Client: The target is TonB, an energy transducer from Prevotella: MEEKASFPGGSDACLKYIADNLRYPDNCINGVLTGLVIVSFTVNEDGNLSDIKVERTLDHMLDEEVIRVVKSMPKWKPAKLNGKAVKSKYTIPVNFRVSELDK
The starting design is a 91-residue minibinder: MRRRRFLFIQVGLYDEDDKKFPRMGFFLFLLDDDGGKTRILSEVFEYDPDGPKLKRLAAIVEGDVSEEEEEKIEEEFEEEAKKFLKKILKR

Co-folded model of the target and the binder:
């Protein structure tokens, strides 16, 4: 039997956690820095994360912010194969867009 | 008066073993003056790898929005979800 790794509360909770905990750094104050950061990581057999790295850079500060949020995650439930915990790999693309609206 | 700043965050969770996105989320925030943010809207989509259709699983509006505004926002988010998916599936 195969079971996928999961964030506490499931994939929906994971996405919400990431979005809620990301901060838009003050040095991006011009309000026009938009783009895609991609970070990958390994979920280990014990549920801890390792090998956290930027696969696609946008801006040093935004890259670091995504890394910070991934590092701050609670322990995951590890993947299982034949009843045994195994490593698995995940990638998180994050697209940022800031706009100013006058309504 | 002050111009309001909005932060739109699109996030996916990609399973490297299956090469699939089990979930994608789109989040709209109002940026606060003190560096914080307040979530106004969130939508979560399921991606079916055997069918390229996105299925909206949840839509939550936390700001003061009319039913008409809510419908427009949901439509725009679905279109943005399709664009995001196309962009990251290509690479």
How does it sit?

Consultant: Every structure and outcome here comes from computation, not measurement. The binder's first strand pairs backbone to backbone with the target strand running from K89 to L101. Its second and third strands cover the target helix around L15 and A19, and its own helix reaches target P93 and N95. This is the initial parent sequence.

Client: Take R3N, I9Y, Q10Y and R23Y. Binder R3 forms salt bridges with target E100 and D102, and R23 with D12. I9 rests on target A19 and L22, and Q10 hydrogen-bonds to N95.

Consultant: Predicted binding is weaker. Y9 reaches target F96, but those salt bridges and the side-chain bond to N95 disappear. Lost polar pairing may contribute, though no mutation is isolated.

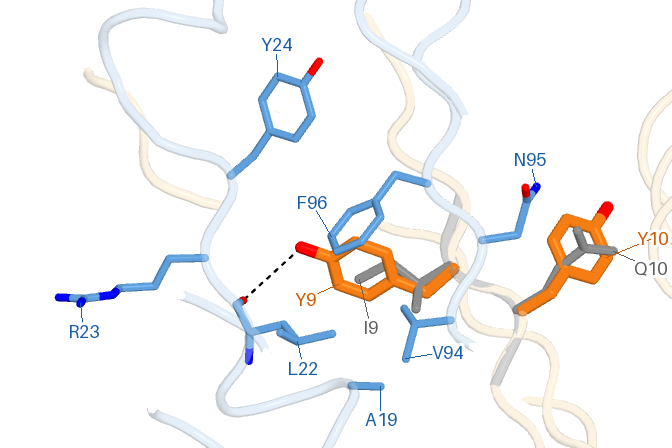
I9Y and Q10Y near target A19, L22, N95 and F96, with old side chains gray, new ones orange and target residues blue. Only one of the repeated predictions is pictured each time, with dashes for its possible hydrogen bonds; the text follows the consensus of the predictions, so the two can differ.

Client: What about I9Y with Y14Q, D15E and F29H? Besides I9's contacts, binder Y14 lies on target T91, D15 pairs with K4, and F29 covers A19.

Consultant: Computed binding goes down sharply. Q14 keeps only its backbone bond, E15 loses the salt bridge, and H29 hardly reaches target A19. Several small losses probably add up.

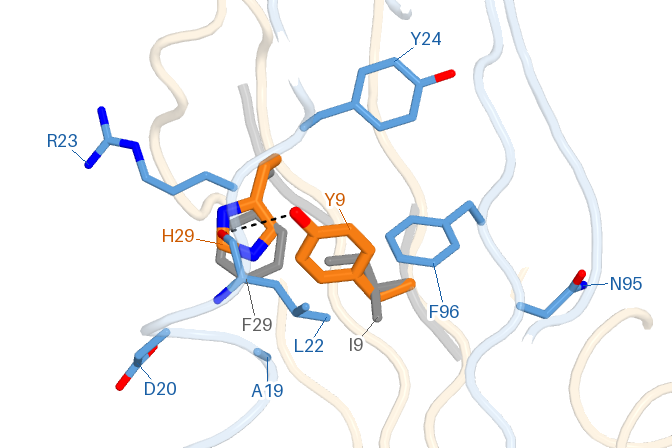
I9Y and F29H near target A19, L22 and F96.

Client: And Q10R, Y14Q, R23S and F27Y? Binder Q10, Y14 and R23 engage target N95, T91 and D12 respectively, while F27 spans L15, K16 and A19.

Consultant: The set is predicted to be tolerated, with no gain, so the parent sequence stays. Y27 preserves the ring's contacts and bonds to the backbone of target K16. Packing on T91 and the D12 salt bridge both vanish, suggesting neither is essential.

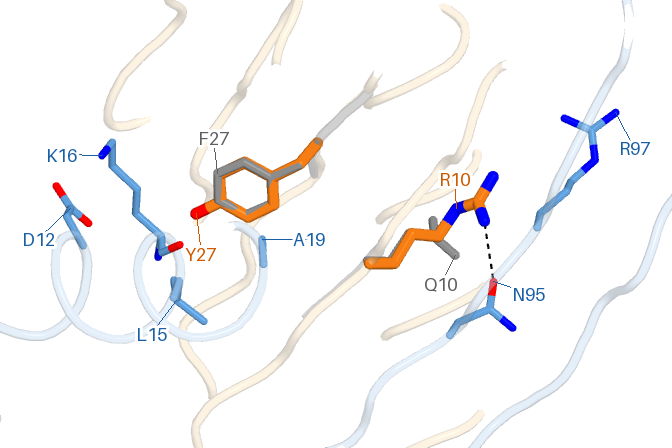
Q10R and F27Y near target N95, R97, L15, K16 and A19.

Client: How do R3T, G12D, E16D and F84V fare? Binder R3 pairs with target E100 and D102, G12 bonds to the P93 backbone, E16 grips K89 through T91, and F84 touches P93 and N95.

Consultant: This design is predicted to bind more weakly. D12 and D16 in the binder lose their backbone bonds, V84 loses contact, and T3 forms no salt bridge. Disrupted strand pairing is a plausible cause.

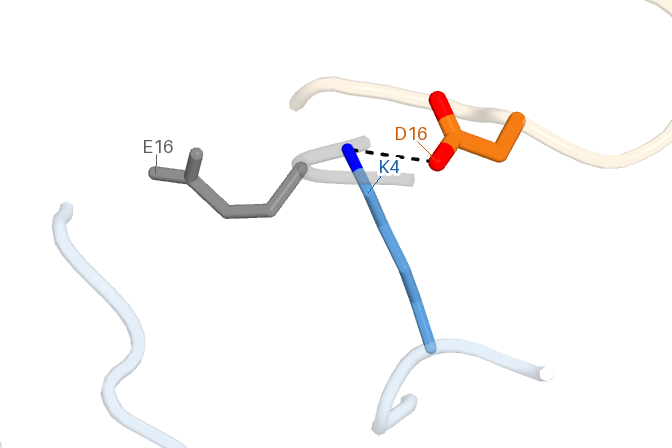
E16D near target K4, with the old binder laid onto the new pose.

Client: What does I73V do? That residue in the binder's helix has no lasting target contact.

Consultant: Computed binding is essentially unchanged. V73 also stays clear of the target, which probably explains the indifference.

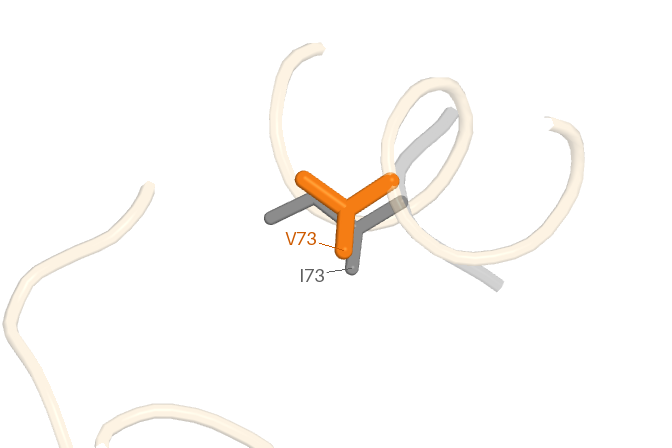
I73V, with no target residue close enough to draw.

Client: Consider E16P, F21Y, F27L and I88Y. Binder E16 holds target K89 through T91, F21 and I88 touch P93, and F27 covers L15, K16 and A19.

Consultant: Predicted binding is much weaker. P16 and Y21 leave the target, L27 retains only A19, and Y88 still meets P93. Proline cannot donate a backbone hydrogen bond, which may loosen this end of the pairing, but the other mutations could matter too.

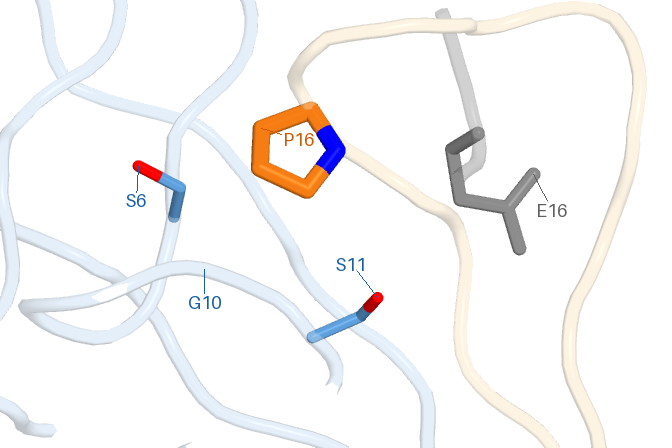
E16P near target S6, G10 and S11, with the old binder laid onto the new pose.

Client: What about Q10A alone? The glutamine meets target N95 through both backbone and side chain.

Consultant: Computed binding holds about level, and the mutation is not kept. A10 retains the backbone bond, so the side chain appears dispensable.

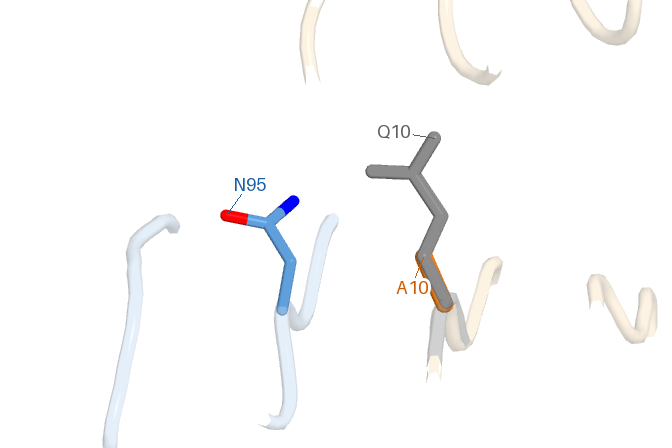
Q10A beside target N95.

Client: And R3K, at the arginine paired with target E100 and D102?

Consultant: It is predicted to be tolerated, without advantage. Lysine keeps the positive charge and the E100 salt bridge, which presumably makes it an adequate substitute.

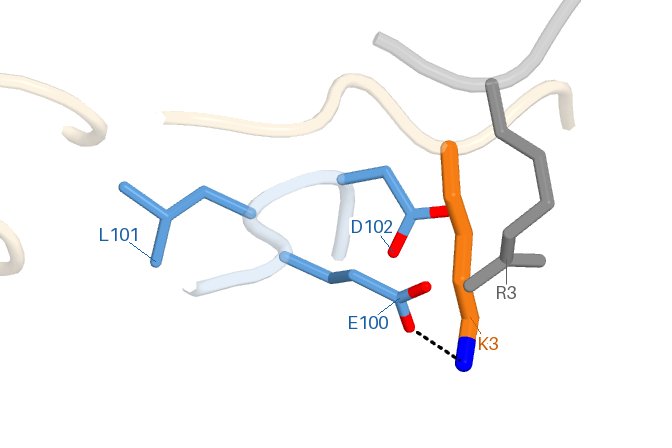
R3K near target E100, L101 and D102.

Client: Take R4Y, L13V, M24K and L31I. Binder R4 bonds to the backbone of target L101, and L13 nestles against W76, Y90 and I92. M24 and L31 only graze L15 and V98.

Consultant: Together they are predicted to be very damaging, and no reliable pose emerges. Valine may be too short for the hydrophobic patch under L13, but new contacts cannot be read, so that is conjecture.

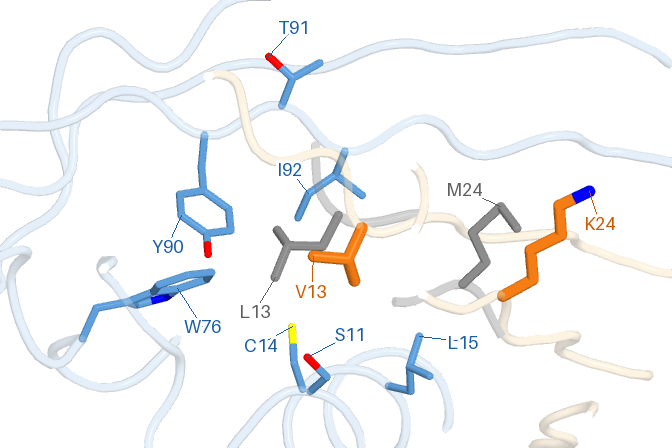
L13V and M24K near target L15, W76, Y90 and I92.

Client: What happens with R3K, F6T, F8S and F84N? Binder R3 pairs with target E100 and D102. The phenylalanines lie on target L101, on R97, and on P93 and N95, respectively.

Consultant: This design is predicted to bind more tightly and becomes the parent sequence. K3 pairs with target D102, T6 and S8 keep their backbone bonds, and N84 touches L36. Binder R5 also gains a bond to the backbone of target I29. Smaller polar side chains may let the strands settle together. R3K alone was neutral, but the others cannot be separated.

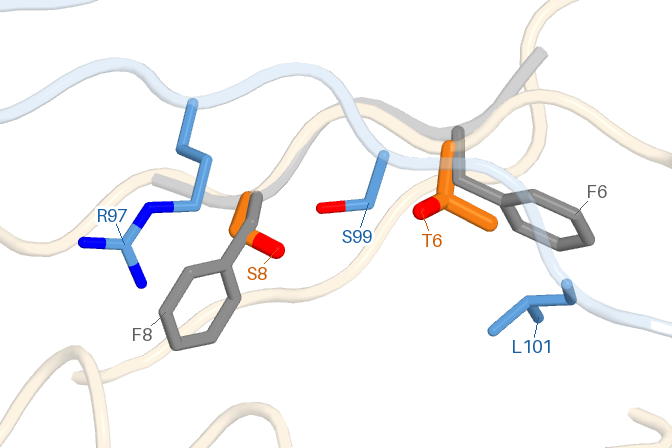
F6T and F8S near target R97, S99 and L101.

Client: From there, how about R5K, E16D, D17G and L31H? Binder R5 holds target I29 and E16 holds K89 through T91, while D17 and L31 merely brush the target.

Consultant: Computed binding drops steeply, and the pose is too uncertain to interpret. Every design replacing E16 has lost ground, which hints at its importance, though always alongside other mutations.

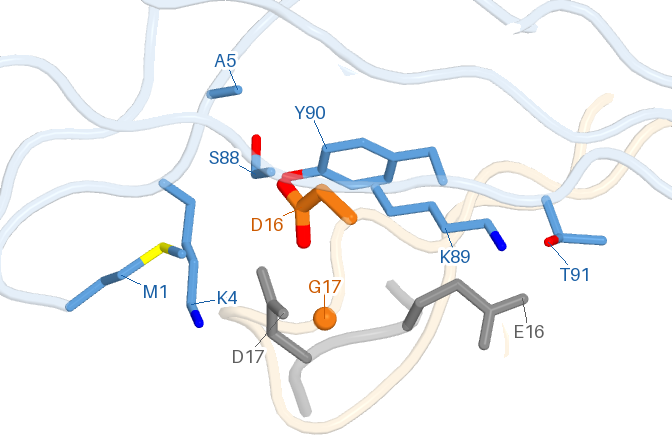
E16D and D17G near target K4 and S88 through T91, with the variant laid onto the earlier design's pose.

Client: What of F27K alone, at the ring covering target L15, K16 and A19?

Consultant: It is predicted to bind much more weakly. K27 reaches only target A19, and binder I9 loses its hold on A19 and L22. Since tyrosine was tolerated and leucine also shed contacts, this helix face seems to need a broad aromatic ring.

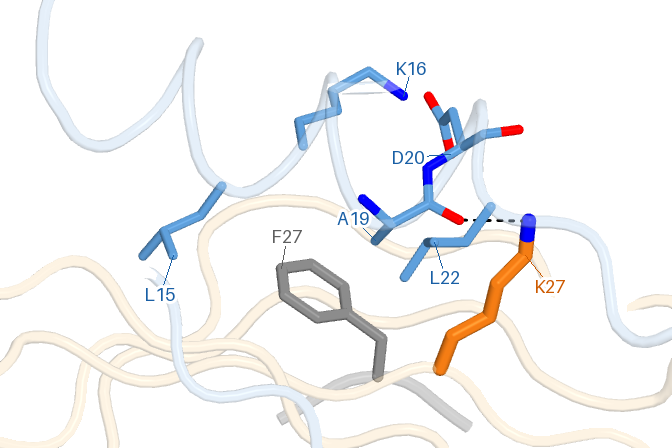
F27K near target L15, K16, A19 and L22.

Client: And F29L? That binder phenylalanine touches just target A19.

Consultant: Predicted binding is weaker. L29 loses contact, binder I9 slips off A19, and binder K37 gives up backbone bonds to target A19 and D20. The large ring probably supports its neighbors against the helix.

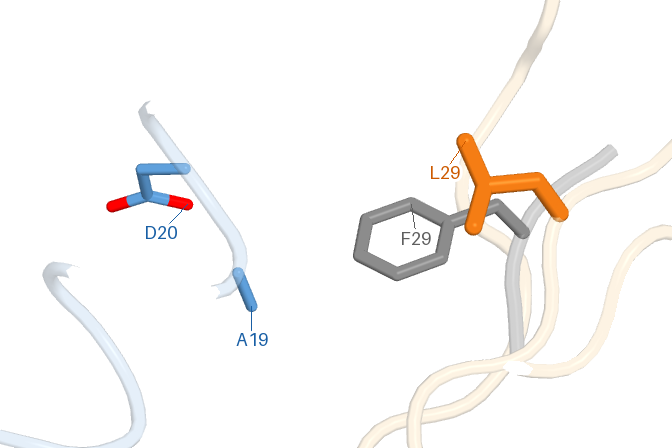
F29L near target A19 and D20.

Client: What about V11T, where the binder's valine sits on target L15 and I18?

Consultant: Computed binding barely moves, so valine stays. T11 keeps L15, loses I18 and bonds to the P93 backbone, while binder G12 loses its bond there. The exchange may roughly balance.

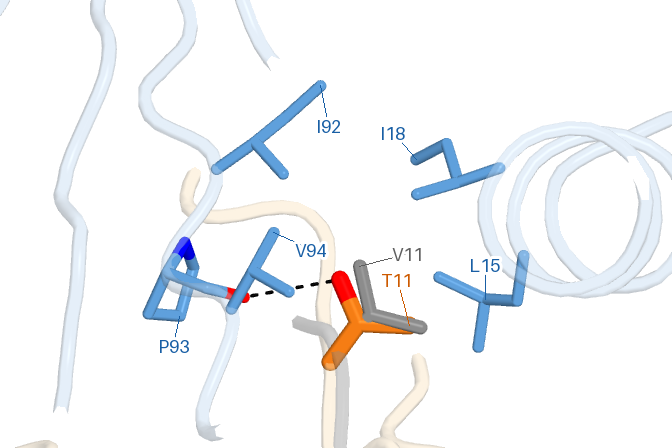
V11T near target L15, I18 and P93.

Client: How does Q10A fare in this parent sequence? Here the glutamine packs against target N95 and bonds to its backbone.

Consultant: It is predicted to be advantageous and is carried forward. A10 keeps the backbone bond, binder N84 now hydrogen-bonds to target N95, and binder R91 meets I38, though some other contacts fade. Alanine may make room for N84, which was still phenylalanine when this mutation was neutral.

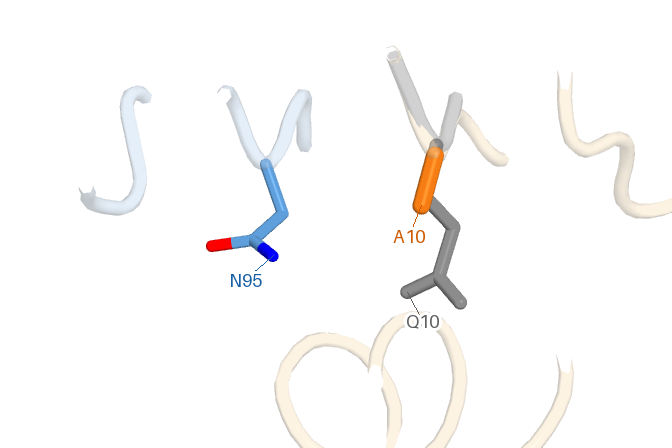
Q10A beside target N95.

Client: And G12N? The binder's glycine contributes only a backbone bond to target P93.

Consultant: Computed binding goes down a long way. N12 keeps that bond and adds packing on P93, so the contacts explain little. Aspartate here also appeared in a design with weaker predicted binding, suggesting that any side chain may crowd or strain the strand.

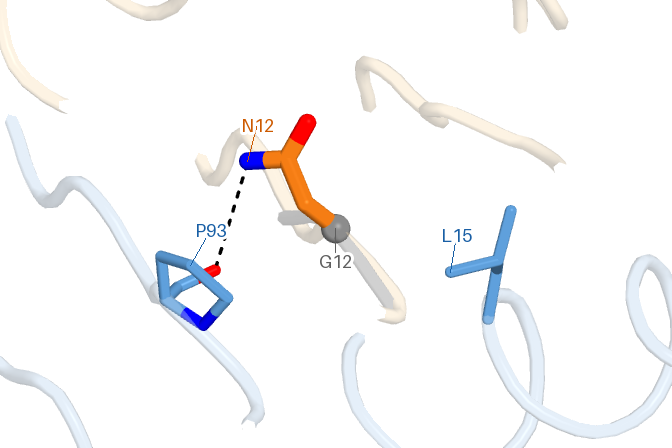
G12N near target L15 and P93.

Client: What about S8L, where the binder's serine has just a backbone bond to target R97?

Consultant: It is predicted to be strongly damaging. L8 packs on R97, but binder L13 loses target I92 and binder N84 loses N95. Bulk here may shift the pairing, consistent with the earlier gain when phenylalanine was among the residues replaced.

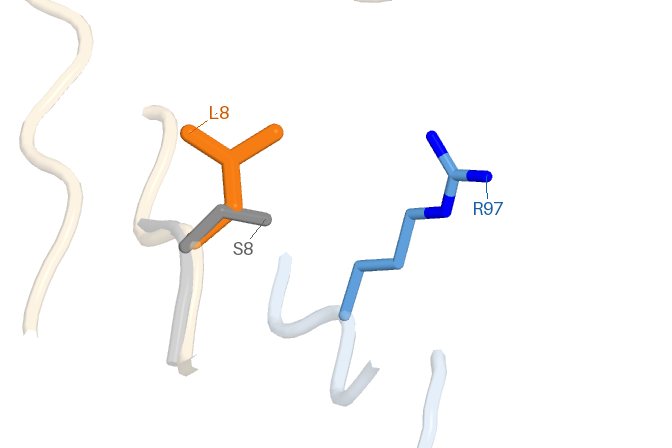
S8L beside target R97.

Client: Which design comes out best overall?

Consultant: The one carrying R3K, F6T, F8S, Q10A and F84N. It has a confident modelled interface and is predicted to bind far more tightly than the start: MRKRRTLSIAVGLYDEDDKKFPRMGFFLFLLDDDGGKTRILSEVFEYDPDGPKLKRLAAIVEGDVSEEEEEKIEEEFEEEAKKNLKKILKR

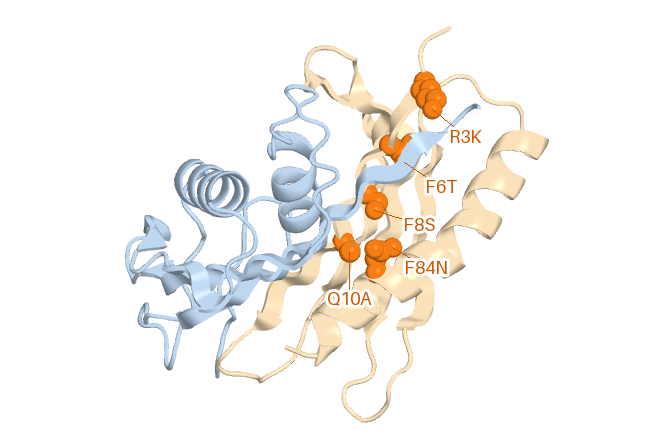
The final complex, with the target pale blue, the binder pale orange and side chains that differ from the start as orange spheres.

Client: So what does this target want from a binder?

Consultant: The predictions favor a continuous strand paired with target K89 through L101. They favor small binder side chains opposite target R97 and N95, namely serine at 8 and alanine at 10, with asparagine at 84 nearby and glycine at 12 beside P93. Threonine suits position 6, although it was never changed alone.

Toward the target helix, they favor aromatic rings at binder 27 and 29, with I9 and V11 packing alongside, though threonine is tolerated at 11. Binder L13, against target W76, Y90 and I92, and E16, at the end of the pairing, look worth keeping, on evidence from combined mutations only. The predictions argue against bulk at 8, a side chain at 12, and giving up either ring over the helix.